# A helical minibinder against an HPt domain-containing protein

The starting design is a 90-residue minibinder that lays its first and third helices across a mostly helical face of an HPt domain-containing protein from Pseudomonadota. All structures and binding changes here are computed, and none has been confirmed by measurement.

Starting design: NNELAKLLLRKFRSFLRETAAVLKADNDVSKAEFKEDARGLIADAEELIAAYQQDIADNGKADPDRARSGRFIISVLETIRANKRYRVAQ

Target: MPTTPPPPPINRHWVLEQIGDDEDLLREIAAVFMLDSPDLRQRLADCLSSGDAAALHATAHCAKSAVGNFGSPLAVAAAVALEEAAKTGDTAALPALTTQLCSALLSVEEALQREVLNP

The two are predicted to dock like this:
Amino acid sequence: MPTTPPPPPINRHWVLEQIGDDEDLLREIAAVFMLDSPDLRQRLADCLSSGDAAALHATAHCAKSAVGNFGSPLAVAAAVALEEAAKTGDTAALPALTTQLCSALLSVEEALQREVLNP
Amino acid sequence: NNELAKLLLRKFRSFLRETAAVLKADNDVSKAEFKEDARGLIADAEELIAAYQQDIADNGKADPDRARSGRFIISVLETIRANKRYRVAQ
């Protein structure tokens, strides 16, 4: 069976459908995310380093919400996986899952830059 | 129309950018002023969320696209409000 291509990091069309094709609103939502996401990535790294699983869970939850607004299934899945592992105490999985979410956040940032902020 | 949401998002963006620049270069804006500005922005977000909730209640059955858009904007504003940076500033 042929493999399906991975979904794109964001779904610009889907977001525009949610907001009546208001491109200025999309640009404003994206602009705030571009300032928040590097902070989220730093906080994820800091929470992992300190061993604070509750803070890691809370930060992953925030990231899930933030990327969900851009139709980002891979980033949402990465956030859900980390959120669940932190909640259930699967500490062996936390480093890889944190790296995966941080990489997904970068992919969303790059896609927003390319498709929304600098198209 | 989403003009109030766009205005509020521009205010959040300006606040976030100014905070980083002030902490790096110059302390003309006091910590107390940053906290008060953050509280004001969070309060504005809460008022706008309530306004969208009321609009959905009043108009959402007759206009499902308007209801969907309102719920999406509420989700965006709730995401921004929940950001840990703003909670520390309260």
């Amino acid at each position: 069976m042929p493999t399906t291509p991975p979904p794109p990091p964001i779904n610009r069309h889907w977001v525009l459908e949610q907001i009546g094709d208001d491109e200025d609103l999309l640009r404003e939502i994206a602009a705030v995310f571009m300032l928040d996401s590097p902070d989220l990535r730093q906080r994820l790294a800091d929470c992992l380093s300190s061993g604070d699983a509750a803070a890691l869970h809370a930060t992953a939850h925030c990231a899930k919400s933030a990327v969900g607004n851009f139709g980002s299934p891979l980033a949402v899945a990465a956030a859900v996986a980390l959120e669940e592992a932190a909640k259930t105490g699967d500490t062996a999985a936390l480093p890889a899952l944190t790296t995966q979410l941080c990489s997904a956040l970068l992919s969303v940032e790059e896609a927003l830059q390319r498709e929304v902020l600098n198209p | 129309n989403n003009e109030l949401a766009k205005l509020l998002l521009r205010k959040f963006r300006s606040f976030l950018r100014e905070t980083a620049a002030v902490l790096k270069a110059d302390n003309d804006v006091s910590k107390a002023e940053f906290k008060e500005d953050a509280r004001g922005l969070i309060a504005d977000a809460e008022e706008l969320i309530a306004a969208y909730q009321q609009d959905i209640a009043d108009n959402g059955k007759a206009d499902p696209d308007r209801a969907r858009s309102g719920r999406f904007i509420i989700s965006v504003l709730e995401t921004i409000r929940a950001n840990k940076r703003y909670r520390v500033a309260q």

On binder helix 1, K6 forms a salt bridge with target D22, R10 and R13 pair with target E28, and L9 and L16 cover target I29, V32 and L35. Helix 3 runs from S69 and F72, near target Q18, to N83 and R85, which meet target D36 and D39. Each variant is made from the working design, the best one up to that point.

## The middle of helix 3

The first variant is R10Y/F72I/V76T. Binder R10 pairs with target E28, F72 rests against target W14, V15, Q18, I19 and N69, and V76 touches target I29 and N69. Checked in silico, it looks like a large downgrade. Y10 has a backbone hydrogen bond in place of the salt bridge, I72 misses target W14 and V15, and T76 trades target N69 for V32. Any of these losses could contribute, and the starting design stays.

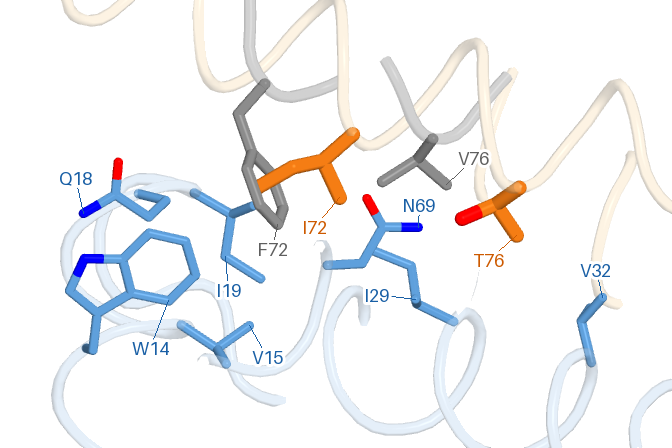
F72I and V76T near target W14, I19, I29 and N69, with old side chains in gray, new ones in orange and target residues in blue. The close-ups each come from a single predicted structure, whose polar contacts are dashed; a bond that most other predictions lack is treated as absent in the text.

In E46S/T79V/R87Q, only T79 starts with steady contacts, hydrogen bonding to target S65 and N69 and lying against S65 and A66. The combination likely makes a tighter binder. V79 gives up the hydrogen bonds but keeps the packing, S46 stays off the interface, and Q87 grazes target D39. The spot may suit a methyl group better than a hydroxyl, though V79 is not tested alone. All three mutations enter the working design.

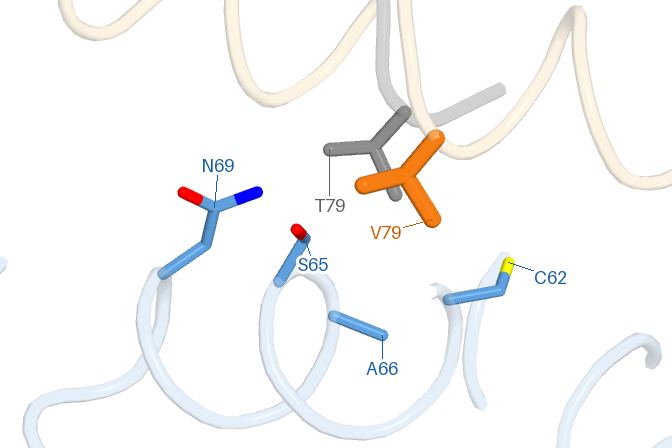
T79V beside target C62, S65, A66 and N69.

## The periphery

K24E/E36A/R85E changes three binder residues with no steady target contact in the working design, where R85 no longer holds its starting salt bridge. Applied to that design, the set is predicted to be binding-neutral. The new side chains also stay clear of the target, which probably explains why their charges matter little. They are not kept.

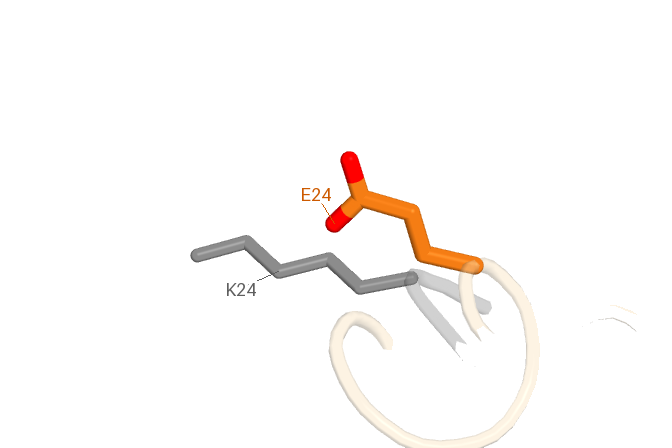
Binder K24E, with no target residue close enough to draw.

## The two ends of the helix 3 contact

A21R/N83Q pairs a mutation off the interface with one at N83, which now hydrogen bonds to target D36 and R43. With both applied, predicted binding is greatly reduced. The variant cannot be placed reliably on the target, so there are no contacts to explain the drop.

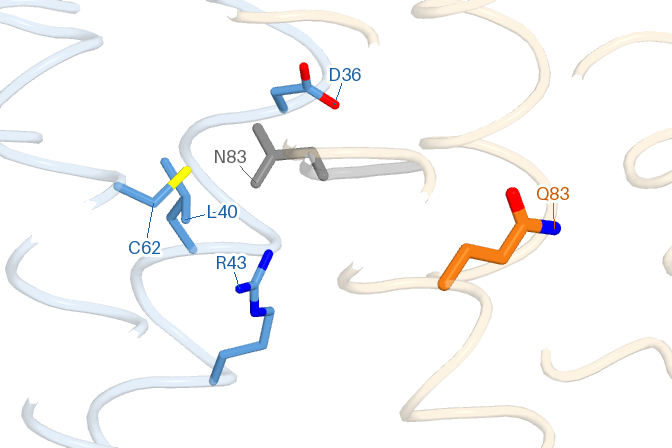
N83Q near target D36 and R43, with the variant laid onto the working design's pose.

K6R/G40P/N83Q repeats that glutamine and also alters G40 in binder helix 2 and K6, which pairs with target D22 and touches D24, L25 and E28. The set is likely very detrimental to binding. No dependable pose emerges. Proline could disrupt helix 2, but its effect cannot be separated from the others.

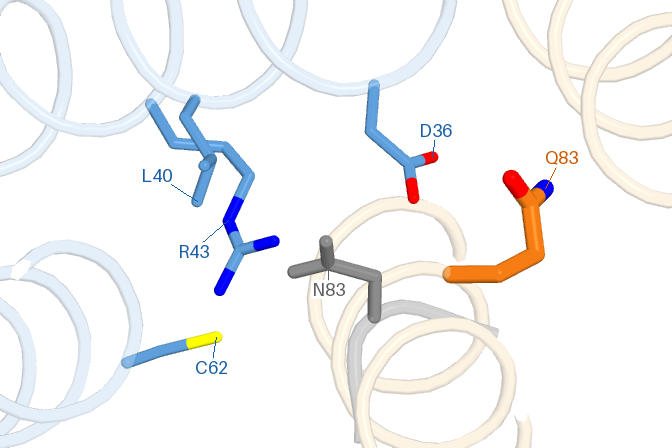
N83Q overlaid on the working design's pose, beside target D36, L40, R43 and C62.

F72K/S75A replaces the ring lying on target W14, V15 and I19, along with the serine that hydrogen bonds to target N69. Per the calculation, it appears to compromise binding severely, leaving no well-defined complex. A charged lysine is plausibly a poor match for that largely nonpolar patch, and alanine has no hydroxyl to offer.

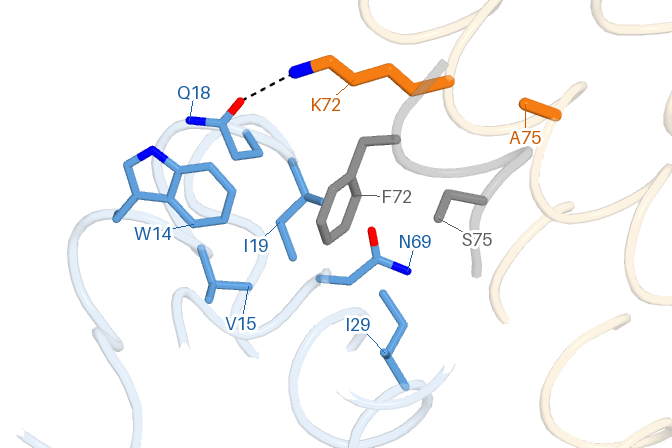
F72K and S75A near target W14, V15, I19 and N69.

V76I/N83D enlarges the valine touching target I29 and N69 and puts a charge on the residue bonded to target D36 and R43. In silico, it looks like a major downgrade. I76 keeps the same partners. D83 forms a salt bridge with target R43 and touches C62, but it also sits close to the negative D36. Repulsion may outweigh the new pairing, and the bulkier I76 could contribute too.

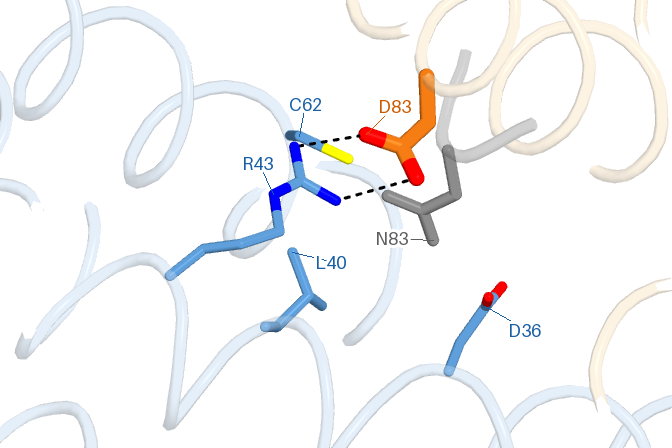
N83D among target D36, L40, R43 and C62.

S69N/F72T/I73V alters the ring and two neighbors: S69, which hydrogen bonds to the backbone of target Q18, and I73, which touches target L25. It likely makes a looser binder. Binder N69 holds target Q18 backbone to backbone and touches I19, but T72 reaches only Q18 and I19, and V73 hardly meets L25. Reduced nonpolar packing is the probable cost.

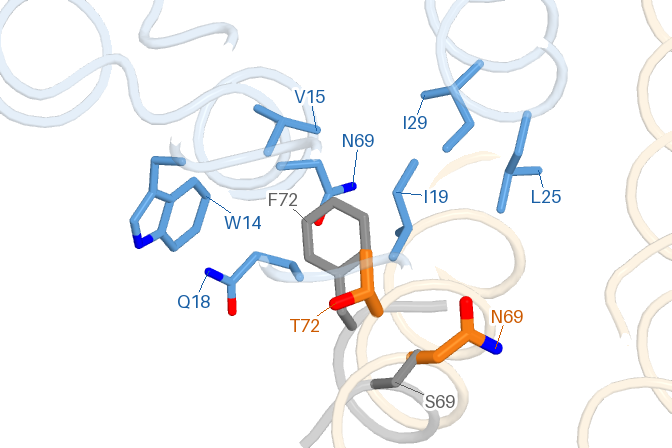
F72T and S69N near target W14, Q18, I19 and L25.

N2Y/F72L/N83G changes N2, which lies against target L25, together with the ring and the asparagine bonded to target D36 and R43. Applied to the working design, it is predicted to disfavor binding strongly. Its placement is uncertain, so loss of the ring and of the side chain at 83 are only candidate causes.

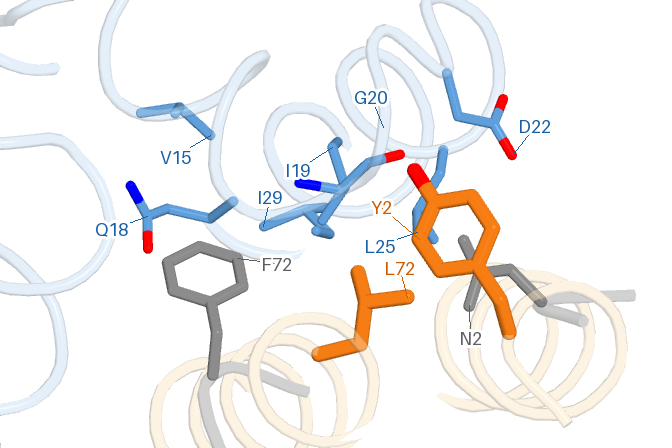
F72L and N2Y laid onto the working design's pose, near target V15, I19, D22 and L25.

In T19V/S75N/N83Q, binder T19 has no steady contact, while S75 bonds to target N69 and N83 to target D36 and R43. With these applied, binding is presumably much reduced. The prediction settles on no clear pose, and the cause remains open.

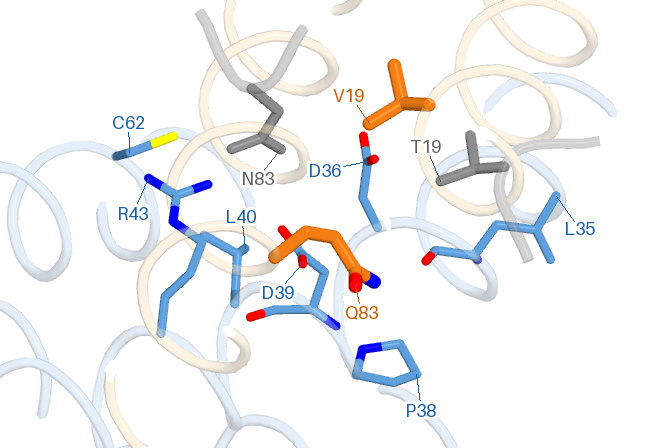
N83Q and T19V overlaid on the working design's pose, near target L35, D36, D39 and R43.

R68Y/N83Y puts tyrosines in place of R68, which brushes target E17 and Q18, and N83, the partner of target D36 and R43. The pair is likely highly detrimental to binding. Without a trustworthy pose, neither tyrosine can be singled out.

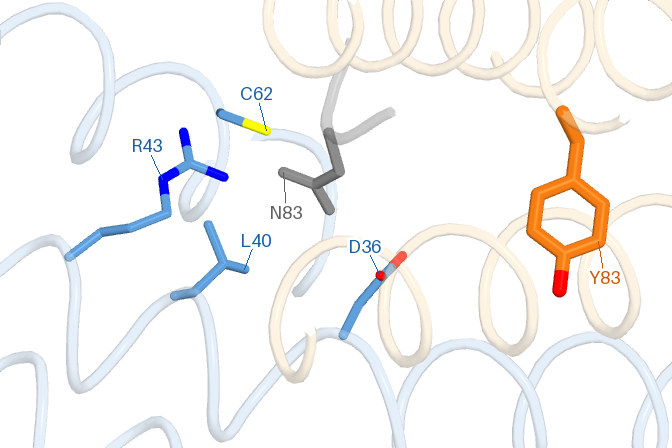
N83Y laid onto the working design's pose, beside target D36, L40 and R43.

L9V/I80E/N83Q changes L9, which lies on target E28, I29 and V32, and I80, which also touches V32, along with the asparagine at target D36 and R43. Per the prediction, it appears to be neutral, and it is not kept. V9 loses target V32, while E80 retains it and brings a like charge near D36. Q83 hydrogen bonds to target R43 and touches C62. These contacts do not explain why the added acid is tolerated.

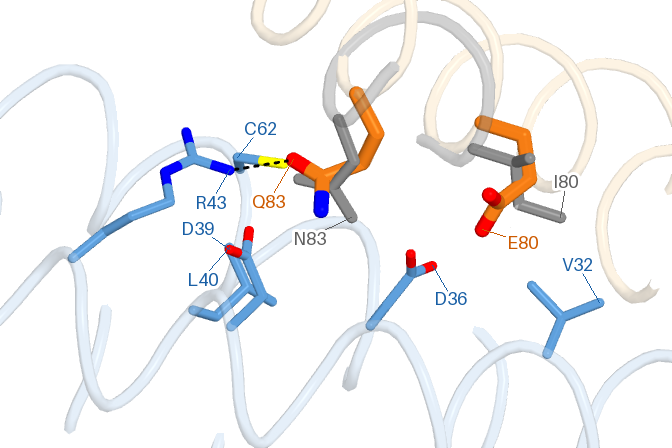
N83Q and I80E near target V32, D36, R43 and C62.

F72Y/N83Q adds a hydroxyl to the ring on the target's W14 patch and again lengthens the amide facing target D36 and R43. Checked in silico, it looks like a wash, and the working design stands. Y72 keeps the ring's partners except target V15 and hydrogen bonds to the backbone of target N69, while Q83 rests on target D36. A second aromatic residue thus seems acceptable at 72, and N83Q is not always costly.

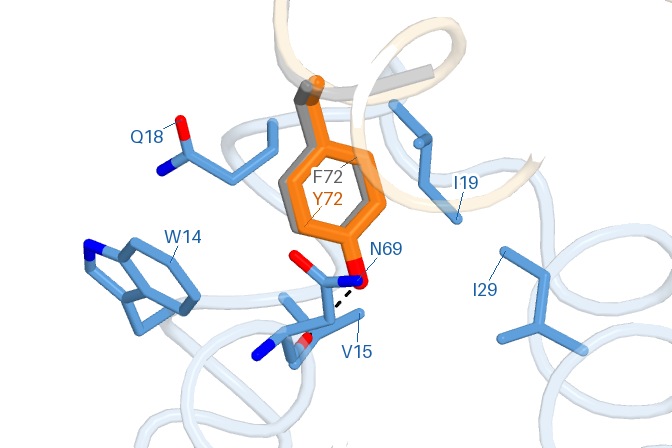
F72Y beside target W14, Q18, I19 and N69.

N2E/N83Q replaces the asparagine touching target L25 and the one bonded to target D36 and R43. It likely makes a far looser binder, and no reliable pose is found. Binder E2 might be repelled by target D22 and D24, but neither mutation is tested alone.

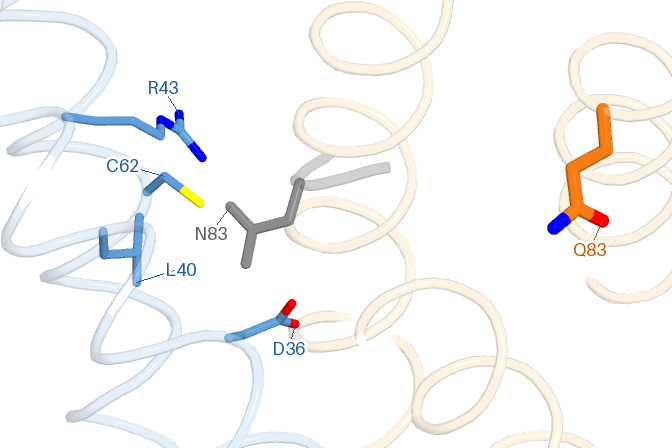
N83Q superimposed on the working design's pose, near target D36, R43 and C62.

F72V/I73V shrinks the ring on the target's W14 patch and the isoleucine on target L25. Applied to the working design, it disfavors binding in the model. V72 reaches only target I19, V73 just skims L25, and binder S69 loses its bond to target Q18. Smaller side chains again seem to leave this surface poorly covered.

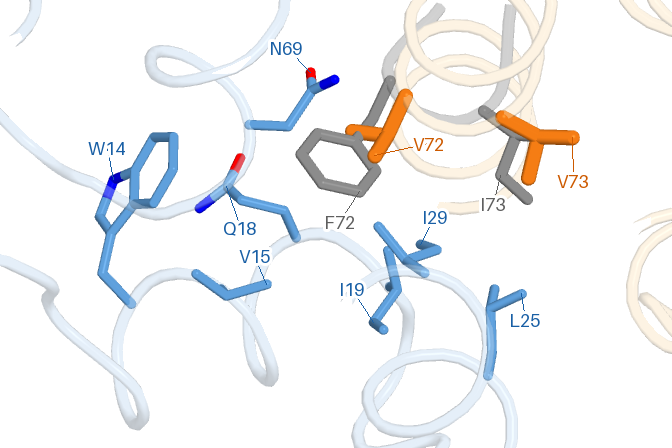
F72V and I73V near target W14, I19 and L25.

## Helix 1 alongside helix 3

D26R/N83R places arginines at binder D26, which has no steady contact, and at N83, the partner of target D36 and R43. With both applied, predicted binding is greatly enhanced. R26 forms a salt bridge with target D39, and R83 pairs with both D36 and D39 while lying along L40 and C62. The pose also shifts: binder F12 gains target L25 and I29, R13 replaces K6 at target D22, and N2 leaves target L25. Matching the acidic patch with positive charge probably helps, though the two arginines and the shift cannot be weighed separately. This becomes the working design.

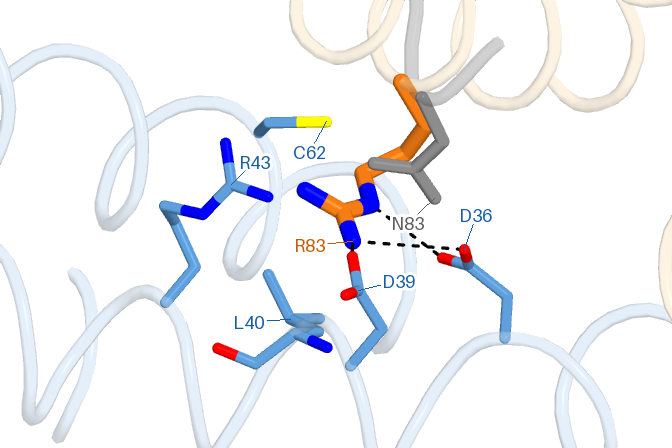
N83R among target D36, D39, L40, R43 and C62.

F12P/F72I replaces two rings, F12 on target L25 and I29, and F72 on target W14, V15, Q18, I19 and N69. Relative to the new working design, it is likely very detrimental to binding, and no convincing pose remains. Proline may distort helix 1, while isoleucine probably covers less of the patch than phenylalanine does.

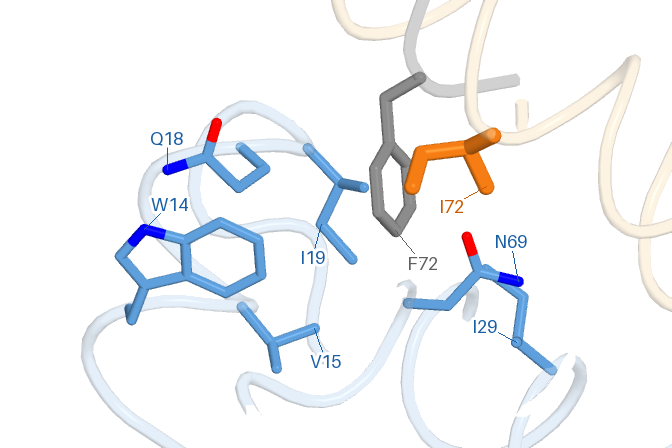
F72I near target W14, V15, Q18, I19 and N69.

## The whole interface

The best design overall is D26R/E46S/T79V/N83R/R87Q. It is predicted to bind far better than the start, and its interface is modelled with confidence.

Final design: NNELAKLLLRKFRSFLRETAAVLKARNDVSKAEFKEDARGLIADASELIAAYQQDIADNGKADPDRARSGRFIISVLEVIRARKRYQVAQ

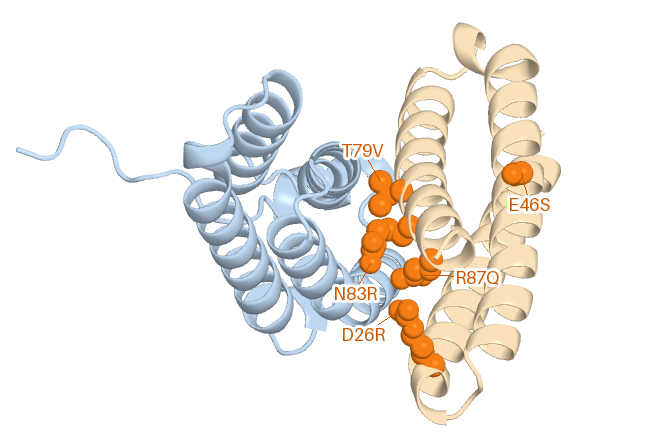
The final complex, with the target in pale blue, the binder in pale orange and side chains that differ from the start as orange spheres.

The predictions favor a nonpolar center with positive charge around it. Binder position 72 does best with phenylalanine or tyrosine against target W14, Q18 and I19. Hydrophobic F12, L16, V76 and I80 cover target L25, I29 and V32, and valine at 79 fits against target S65 and A66. Serines at 69 and 75 supply hydrogen bonds to target Q18 and N69. Arginines at 13 and 17 meet the target's D22/E28 patch, and those at 26 and 83 meet its D36/D39 patch.

The clearest thing to avoid is a nonaromatic residue at 72, since every variant carrying one is predicted to bind less well. Prolines within helices and aspartate, glycine or tyrosine at 83 also appear only in disfavored variants, and glutamine at 83 never accompanies a gain. Because every variant combines mutations, these preferences for single positions remain inferences.